Designing a minibinder against a Rhizorhabdus antibiotic biosynthesis monooxygenase

Target, the antibiotic biosynthesis monooxygenase from Rhizorhabdus (possibly one domain of it): MVYVVAELSVRPGTEAEFEAVAAELMQEVRAREPEVQLYQFTKIRGRDGVYRVIERYASEAALEKHMAEPHLRAAMEKMGPLLAARPQLEKCDPVGVA

Starting binder: SEAKEKLYQIYTILWFFEPEAVLRDDDNPELFEVLDELFDILEEALESGDEEEYLERLYEVIEEKYEEAEEDGDEEALALLDALMEV

Predicted starting complex, target first:
């Protein structure tokens, strides 16, 4: 079981467009990737245009497969022009599971 | 502007390579260096608003890194840099 936490920042005025792409991506992940256990874009309260993506994969192989999916690539093509800062990604292990 | 549009195209390409580099991080120090330097310039460009000057700097750095990656035979860095040179 692998967690990924991402932080994405978007240009002012692009929030609605970004959220529409994120909604489509979340729908595709939930429909097509049963080994992705959690995949949620969230808005950080008090920080306009800053999002945290919270993800959980059944395995390293599920994460690798997700990174190769065409629907992720399509969403990234739409999101790239909206970004204001370098995305931050961290792969995390669960605490209390050894 | 055309320069601003190209900056965002470059950003999108770096975005495609970022998860591979970050989530596998210990295998590819030259790719990390290319991403770090280019993202730093892009962030400065977007904050300053002087897009044409920063775009010129980006192309200079891309060309330098391409020559280095070619000499080192770093296929992953070359894949990124080839995509960037098409912008």
């Amino acid at each position: 079981m692998v967690y990924v936490v991402a932080e994405l920042s978007v240009r002012p005025g692009t929030e609605a467009e970004f959220e529409a792409v994120a909604a489509e991506l979340m729908q595709e992940v939930r429909a097509r990737e049963p080994e992705v256990q959690l995949y949620q874009f969230t808005k950080i309260r008090g920080r306009d245009g800053v999002y945290r993506v919270i993800e959980r994969y059944a395995s390293e192989a599920a994460l690798e497969k997700h990174m190769a999916e065409p629907h992720l690539r399509a969403a990234m093509e739409k999101m790239g022009p909206l970004l204001a800062a370098r995305p931050q990604l961290e792969k995390c292990d669960p605490v209390g599971v050894a | 502007s055309e320069a601003k549009e190209k900056l965002y195209q470059i950003y999108t390409i770096l975005w495609f390579f970022e998860p591979e580099a970050v989530l596998r991080d210990d295998d590819n120090p030259e790719l990390f260096e290319v991403l770090d330097e280019l993202f730093d310039i892009l962030e400065e460009a977007l904050e300053s608003g002087d897009e044409e000057e920063y775009l010129e700097r980006l192309y200079e750095v891309i060309e330098e890194k391409y020559e280095e990656a070619e000499e080192d035979g770093d296929e992953e860095a070359l894949a990124l840099l080839d995509a960037l040179m098409e912008v």

All structures and effects on binding were computed, not measured.

1. Tyr8→Asp was predicted to be neutral. In the binder's first helix, Tyr8 had rested against the target's Arg11, whereas aspartate found no steady partner. The aromatic contact therefore seemed dispensable. The starting design remained the template, the best design so far and the basis for the next mutant.

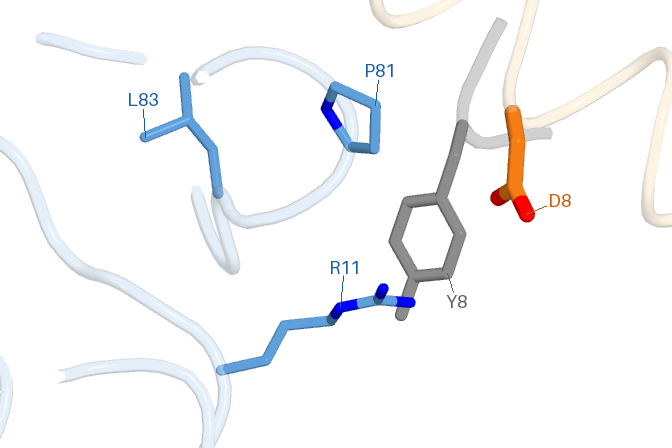
Tyr8→Asp beside target Arg11, Pro81 and Leu83, with the old side chain gray, the new one orange and target residues blue. Throughout, dashed lines are the polar contacts of just the one model drawn; only those that persist from model to model count as bonds in the text.

2. Tyr8→Asp + Phe16→Arg + Phe32→Leu was favored by the calculation. This time Asp8 formed a salt bridge with target Arg11. Phe16, in the first helix, had lain against target Arg73, Met76 and Glu77; arginine paired with Glu77, though it also brought a like charge close to Arg73. Position 32, in the second helix, had no steady target contact before or after. The new charge pairs may have helped, but no single substitution could be credited. All three entered the template.

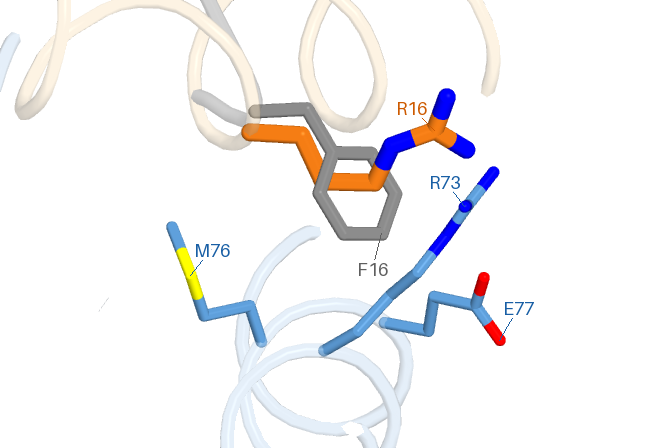
Phe16→Arg with target Arg73, Met76 and Glu77.

3. With Tyr11→Phe, predicted binding was much stronger. Tyr11, in the first helix, had packed against target Leu83 and Ala85 and hydrogen-bonded to the backbone of Ala85 and Arg86. Phenylalanine kept the packing and gave up the bonds. The lost bonds did not explain a gain, but this loop may suit a wholly nonpolar group better than one bearing a hydroxyl that must shed water. Phe11 was carried forward.

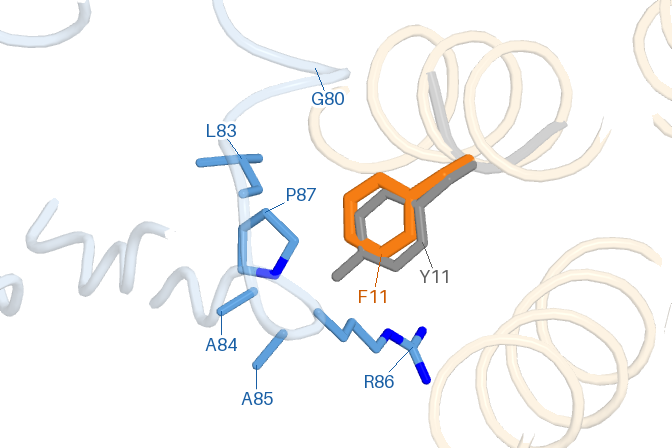
Tyr11→Phe with target Gly80 and Leu83 through Pro87.

4. Leu23→Val was strongly disfavored. From the first helix, Leu23 had reached the target's strand residues Val4, Leu89, Glu90 and Lys91. Valine preserved the backbone hydrogen bond to Lys91 but packed against target Leu63 and Met67 instead. The shorter, β-branched side chain was probably unable to fill the space against the strands, so leucine stayed.

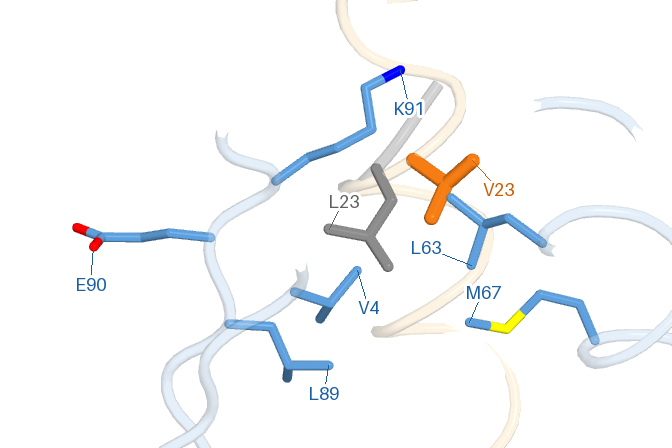
Leu23→Val with target Val4, Leu63, Met67 and Leu89 through Lys91.

5. The Phe11→Trp mutant was expected to be a much weaker binder. Tryptophan retained the contacts with target Leu83 and Ala85, added Gly80 and Arg86, and hydrogen-bonded to the Gly80 backbone, while binder Thr12 lost touch with target Glu77. As with tyrosine, a larger ring with a polar group appeared to fit poorly despite its extra bonding. The template kept Phe11.

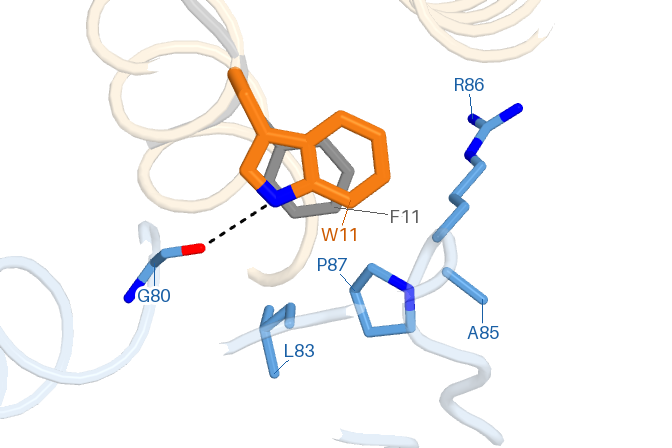
Phe11→Trp with target Gly80, Leu83, Ala85, Arg86 and Pro87.

6. Trp15→Met + Arg16→His + Glu20→Ile, all in the first helix, was predicted to be highly deleterious. Trp15 had spanned target Leu8, Met76, Leu83 and Pro87 and bonded to the Met76 backbone; methionine reached only Leu83 and Pro87. His16 lay against target Arg73 without the salt bridge to Glu77, and Ile20 only grazed target Met67, on which Glu20 had rested. Any of these losses could have contributed, and the mutant was set aside.

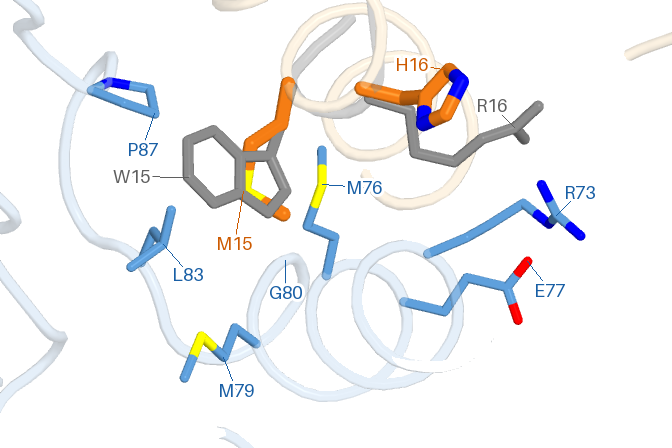
Trp15→Met and Arg16→His with target residues including Arg73, Met76, Glu77, Leu83 and Pro87.

7. Glu18→Asp was predicted to be beneficial. Both acids formed a salt bridge from the first helix to target Arg86. With the shorter one, binder Asp8 gained contact with target Pro81, Phe11 with Arg86, and Trp15 with Met79. Aspartate may have let the helix settle more snugly while preserving the charge pair. This mutant became the template.

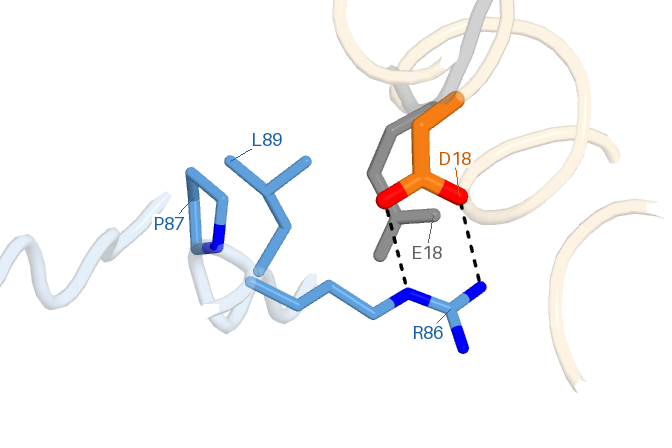
Glu18→Asp with target Arg86, Pro87 and Leu89.

8. The calculation strongly disfavored Phe11→Met + Arg16→Tyr + Phe39→Met. Met11 merely brushed target Gly80 and Leu83, giving up phenylalanine's packing on Leu83, Ala85 and Arg86. Tyr16 hydrogen-bonded to target Arg73 and touched Met76, and Met39, in the second helix, lay against target Arg86 as Phe39 had. Looser packing at position 11 was a plausible cause, though it was not isolated. None of the three was kept.

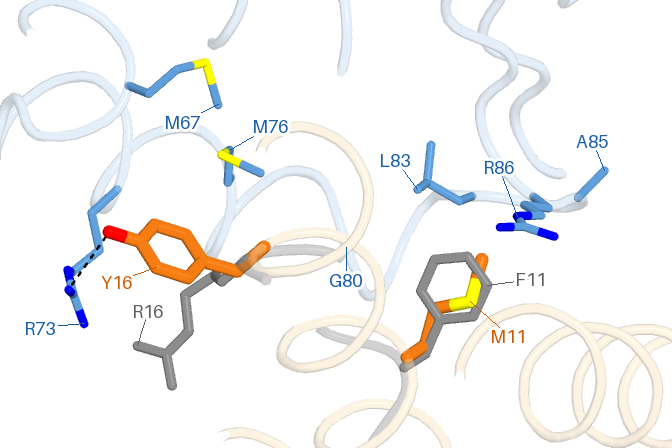
Phe11→Met and Arg16→Tyr with target residues including Arg73, Met76, Gly80, Leu83 and Arg86.

9. For Phe11→Trp + Glu20→Lys + Asp25→His, predicted binding was far weaker. Trp11 again bonded to the target's Gly80 backbone, and Lys20 preserved the contact with target Met67. In the loop after the binder's first helix, His25 lost the salt bridge from Asp25 to target Lys91; binder Asp8 also parted from target Arg11. Because Trp11 had been strongly disfavored alone, the other two substitutions could not be judged. The template was unchanged.

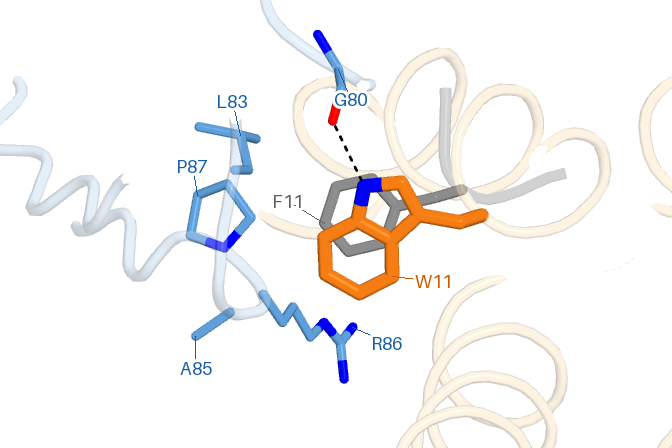
Phe11→Trp with target Gly80, Leu83, Ala85, Arg86 and Pro87.

10. Asp25→Gly was expected to give a much weaker binder. Asp25 had paired with target Lys91 while lying near the like charge of Glu60, and glycine made no steady contact. The salt bridge apparently outweighed that repulsion, although glycine may also have made the loop too flexible. Asp25 was retained.

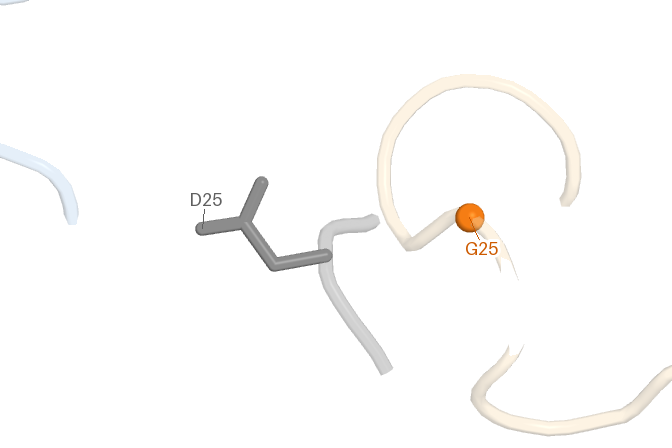
Asp25→Gly, with the old binder laid onto the new pose and no target residue close enough to be drawn.

11. Trp15→Met, now on its own, was disfavored. The indole had covered target Leu8, Met76, Met79, Gly80, Leu83 and Pro87, of which methionine kept only Met76, Leu83 and Pro87. A slender chain was probably too small for this broad hydrophobic patch, which may also have accounted for part of the loss in mutant 6. Tryptophan stayed.

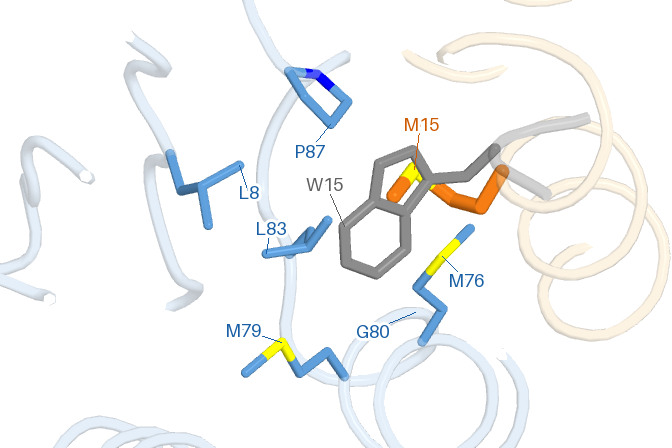
Trp15→Met with target Leu8, Met76, Met79, Gly80, Leu83 and Pro87.

12. Lys4→Asp + Phe11→Trp + Leu46→Gly was predicted to be severely deleterious. Asp4 removed a positive charge from the first helix near target Arg11 but made no steady contact itself. Gly46 gave up the second helix's packing on target Ala84, and Trp11 once more bonded to the target's Gly80 backbone. Any benefit from relieving the repulsion was hidden, since tryptophan alone could have explained the result. The mutant was dropped.

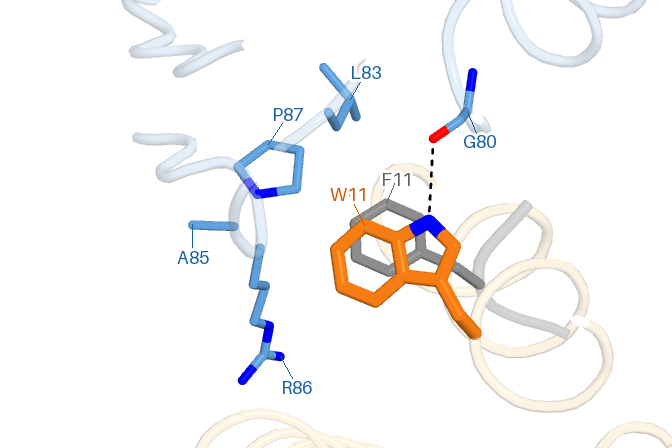
Phe11→Trp with target Gly80, Leu83, Ala85, Arg86 and Pro87.

13. Predicted binding was weaker with Leu46→Lys. Lysine exchanged leucine's packing on target Ala84 for a hydrogen bond to that residue's backbone, and placed a positive charge near target Arg11. The bond seemingly failed to offset the repulsion and the lost nonpolar contact, and Leu46 remained.

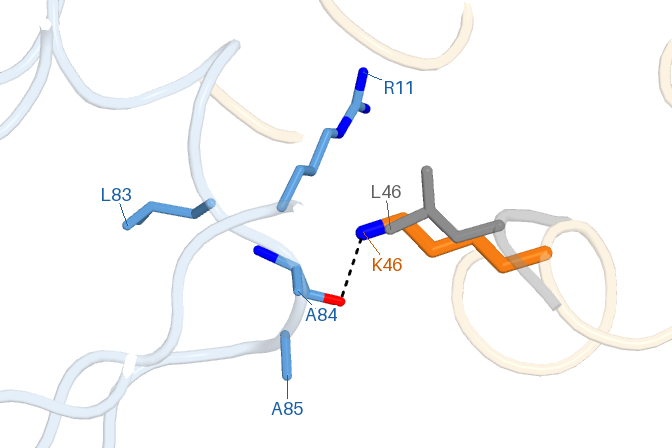
Leu46→Lys with target Arg11, Leu83, Ala84 and Ala85.

14. Trp15→Ile was strongly disfavored by the calculation. Isoleucine touched target Leu83 and Pro87 but lost Leu8, Met76, Met79 and Gly80. Together with the methionine mutant, this suggested that hydrophobicity was not enough and that the site needed the reach of a large ring. The template kept Trp15.

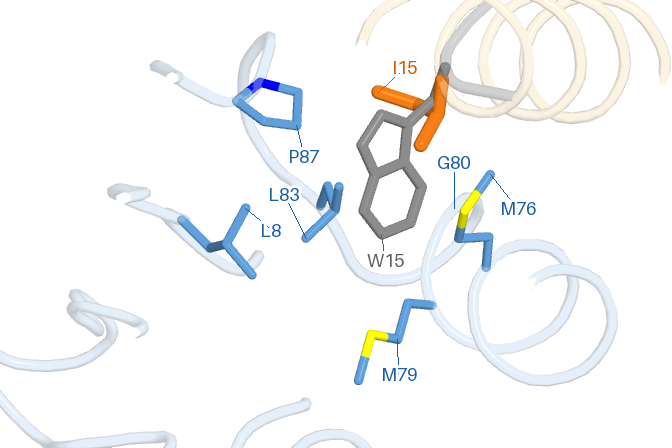
Trp15→Ile with target Leu8, Met76, Met79, Gly80, Leu83 and Pro87.

15. Thr12→Val left predicted binding about the same. Thr12, in the first helix, had lain against target Glu77 and Gly80, and the similarly shaped valine kept the Glu77 contact. The hydroxyl therefore seemed to contribute little. With no gain, threonine was retained.

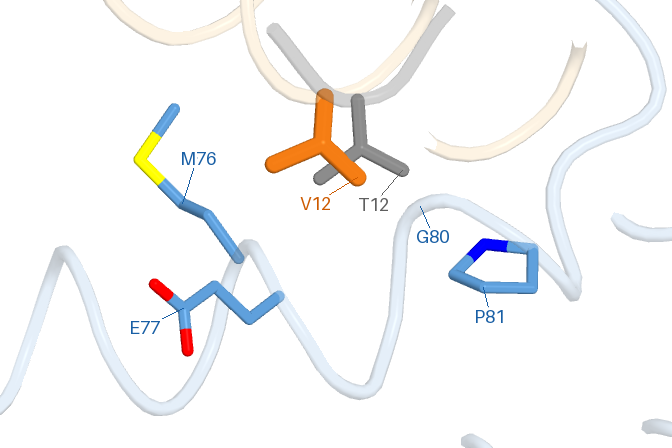
Thr12→Val with target Met76, Glu77, Gly80 and Pro81.

16. The Asp18→Trp mutant was expected to be a weaker binder. Tryptophan replaced the salt bridge to target Arg86 with packing on Arg86 and Pro87 and a hydrogen bond to the Pro87 backbone. Binder Asp40 and Glu43 formed new salt bridges to Arg86, which may have compensated only in part. Aspartate stayed.

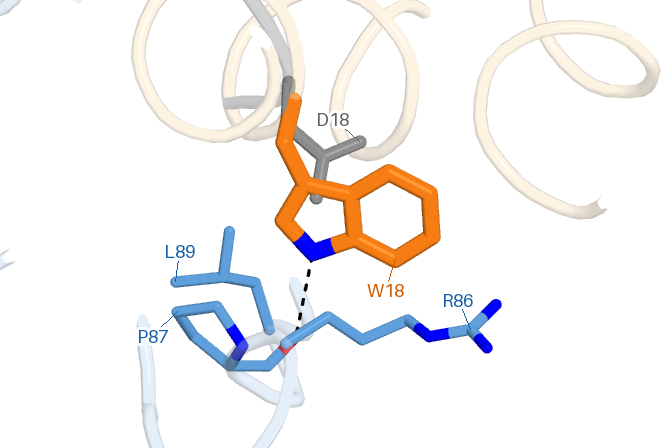
Asp18→Trp with target Arg86, Pro87 and Leu89.

17. Phe11→Leu was predicted to be neutral. Leucine packed on target Gly80 and Leu83, where phenylalanine had packed on Leu83, Ala85 and Arg86. Aromaticity thus appeared unnecessary, provided the side chain was nonpolar, moderate in size and well seated on Leu83. The template was left as it was.

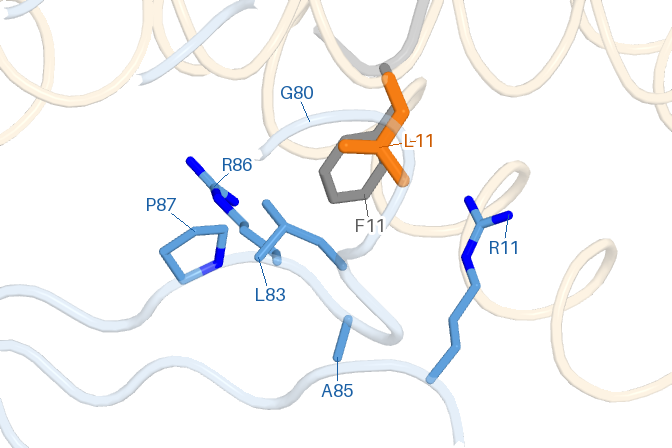
Phe11→Leu with target Arg11, Gly80, Leu83, Ala85, Arg86 and Pro87.

18. The calculation neither favored nor disfavored Leu23→Met. Methionine lost the contact with target Glu90 but kept Val4, Leu89 and Lys91, along with the backbone hydrogen bond to Lys91. Unlike valine, it was apparently long enough to reach the strands. Leu23 remained in the template.

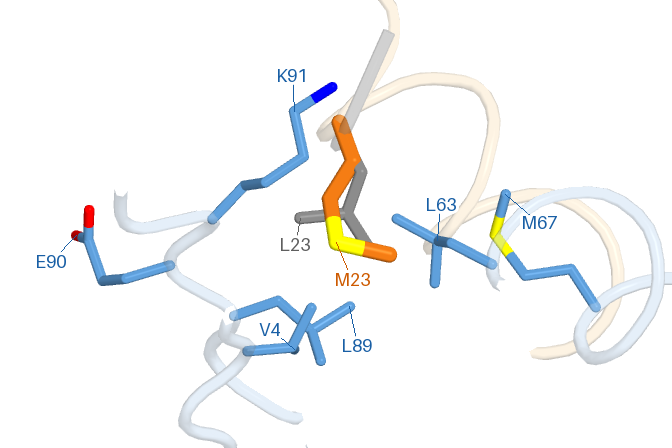
Leu23→Met with target Val4, Leu63, Met67 and Leu89 through Lys91.

19. Asp18→Asn made predicted binding much weaker. The amide, nearly the same shape as the acid, reduced the salt bridge with target Arg86 to a hydrogen bond. Binder Phe11 also lost contact with target Arg86, and Trp15 with target Leu8. This close comparison pointed to the negative charge as the important feature, and Asp18 was kept.

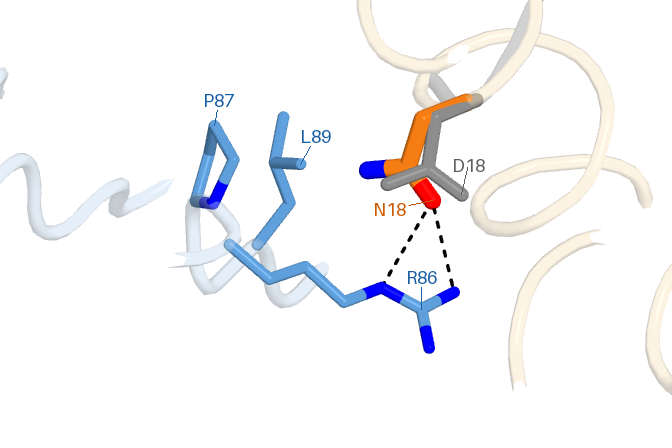
Asp18→Asn with target Arg86, Pro87 and Leu89.

The best design overall was mutant 7, which carried Tyr8→Asp + Tyr11→Phe + Phe16→Arg + Glu18→Asp + Phe32→Leu. Its interface was modelled with confidence, and it was expected to be a much stronger binder than the starting design.

Final binder: SEAKEKLDQIFTILWRFDPEAVLRDDDNPELLEVLDELFDILEEALESGDEEEYLERLYEVIEEKYEEAEEDGDEEALALLDALMEV

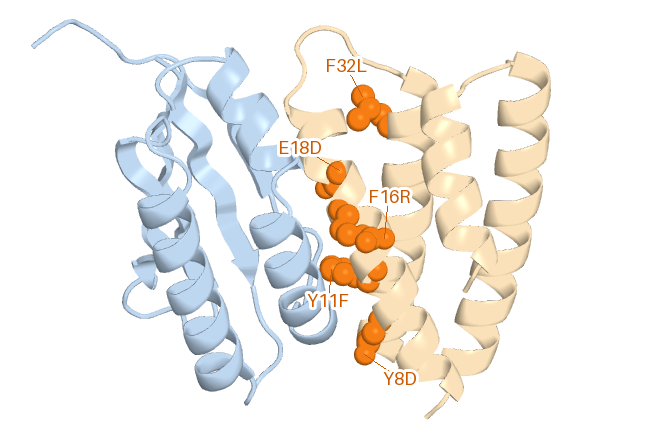
The final complex, with the target pale blue, the binder pale orange and side chains that differ from the start as orange spheres.

Against this target, the predictions favored a helix bearing three well-fitted hydrophobic side chains. Binder position 15 called for tryptophan across the patch around target Met76, Leu83 and Pro87. Position 11 suited phenylalanine or leucine against target Leu83, and position 23 suited leucine or methionine against target Val4, Leu89 and Lys91. Around these, the calculation preferred aspartate at 18 for target Arg86, aspartate at 25 for Lys91, and leucine at 46 on Ala84. Position 12 accepted threonine or valine. Asp8 and Arg16 were favored only as part of a combination, and the salt bridge from Arg16 to target Glu77 was absent from the final model.

The predictions argued against tyrosine or tryptophan at 11, smaller side chains at 15, valine at 23, loss of the acid at 18 or 25, and lysine at 46 near target Arg11. At positions 11, 18 and 46, an added hydrogen bond to the target's backbone was no substitute for a side chain of suitable size and charge.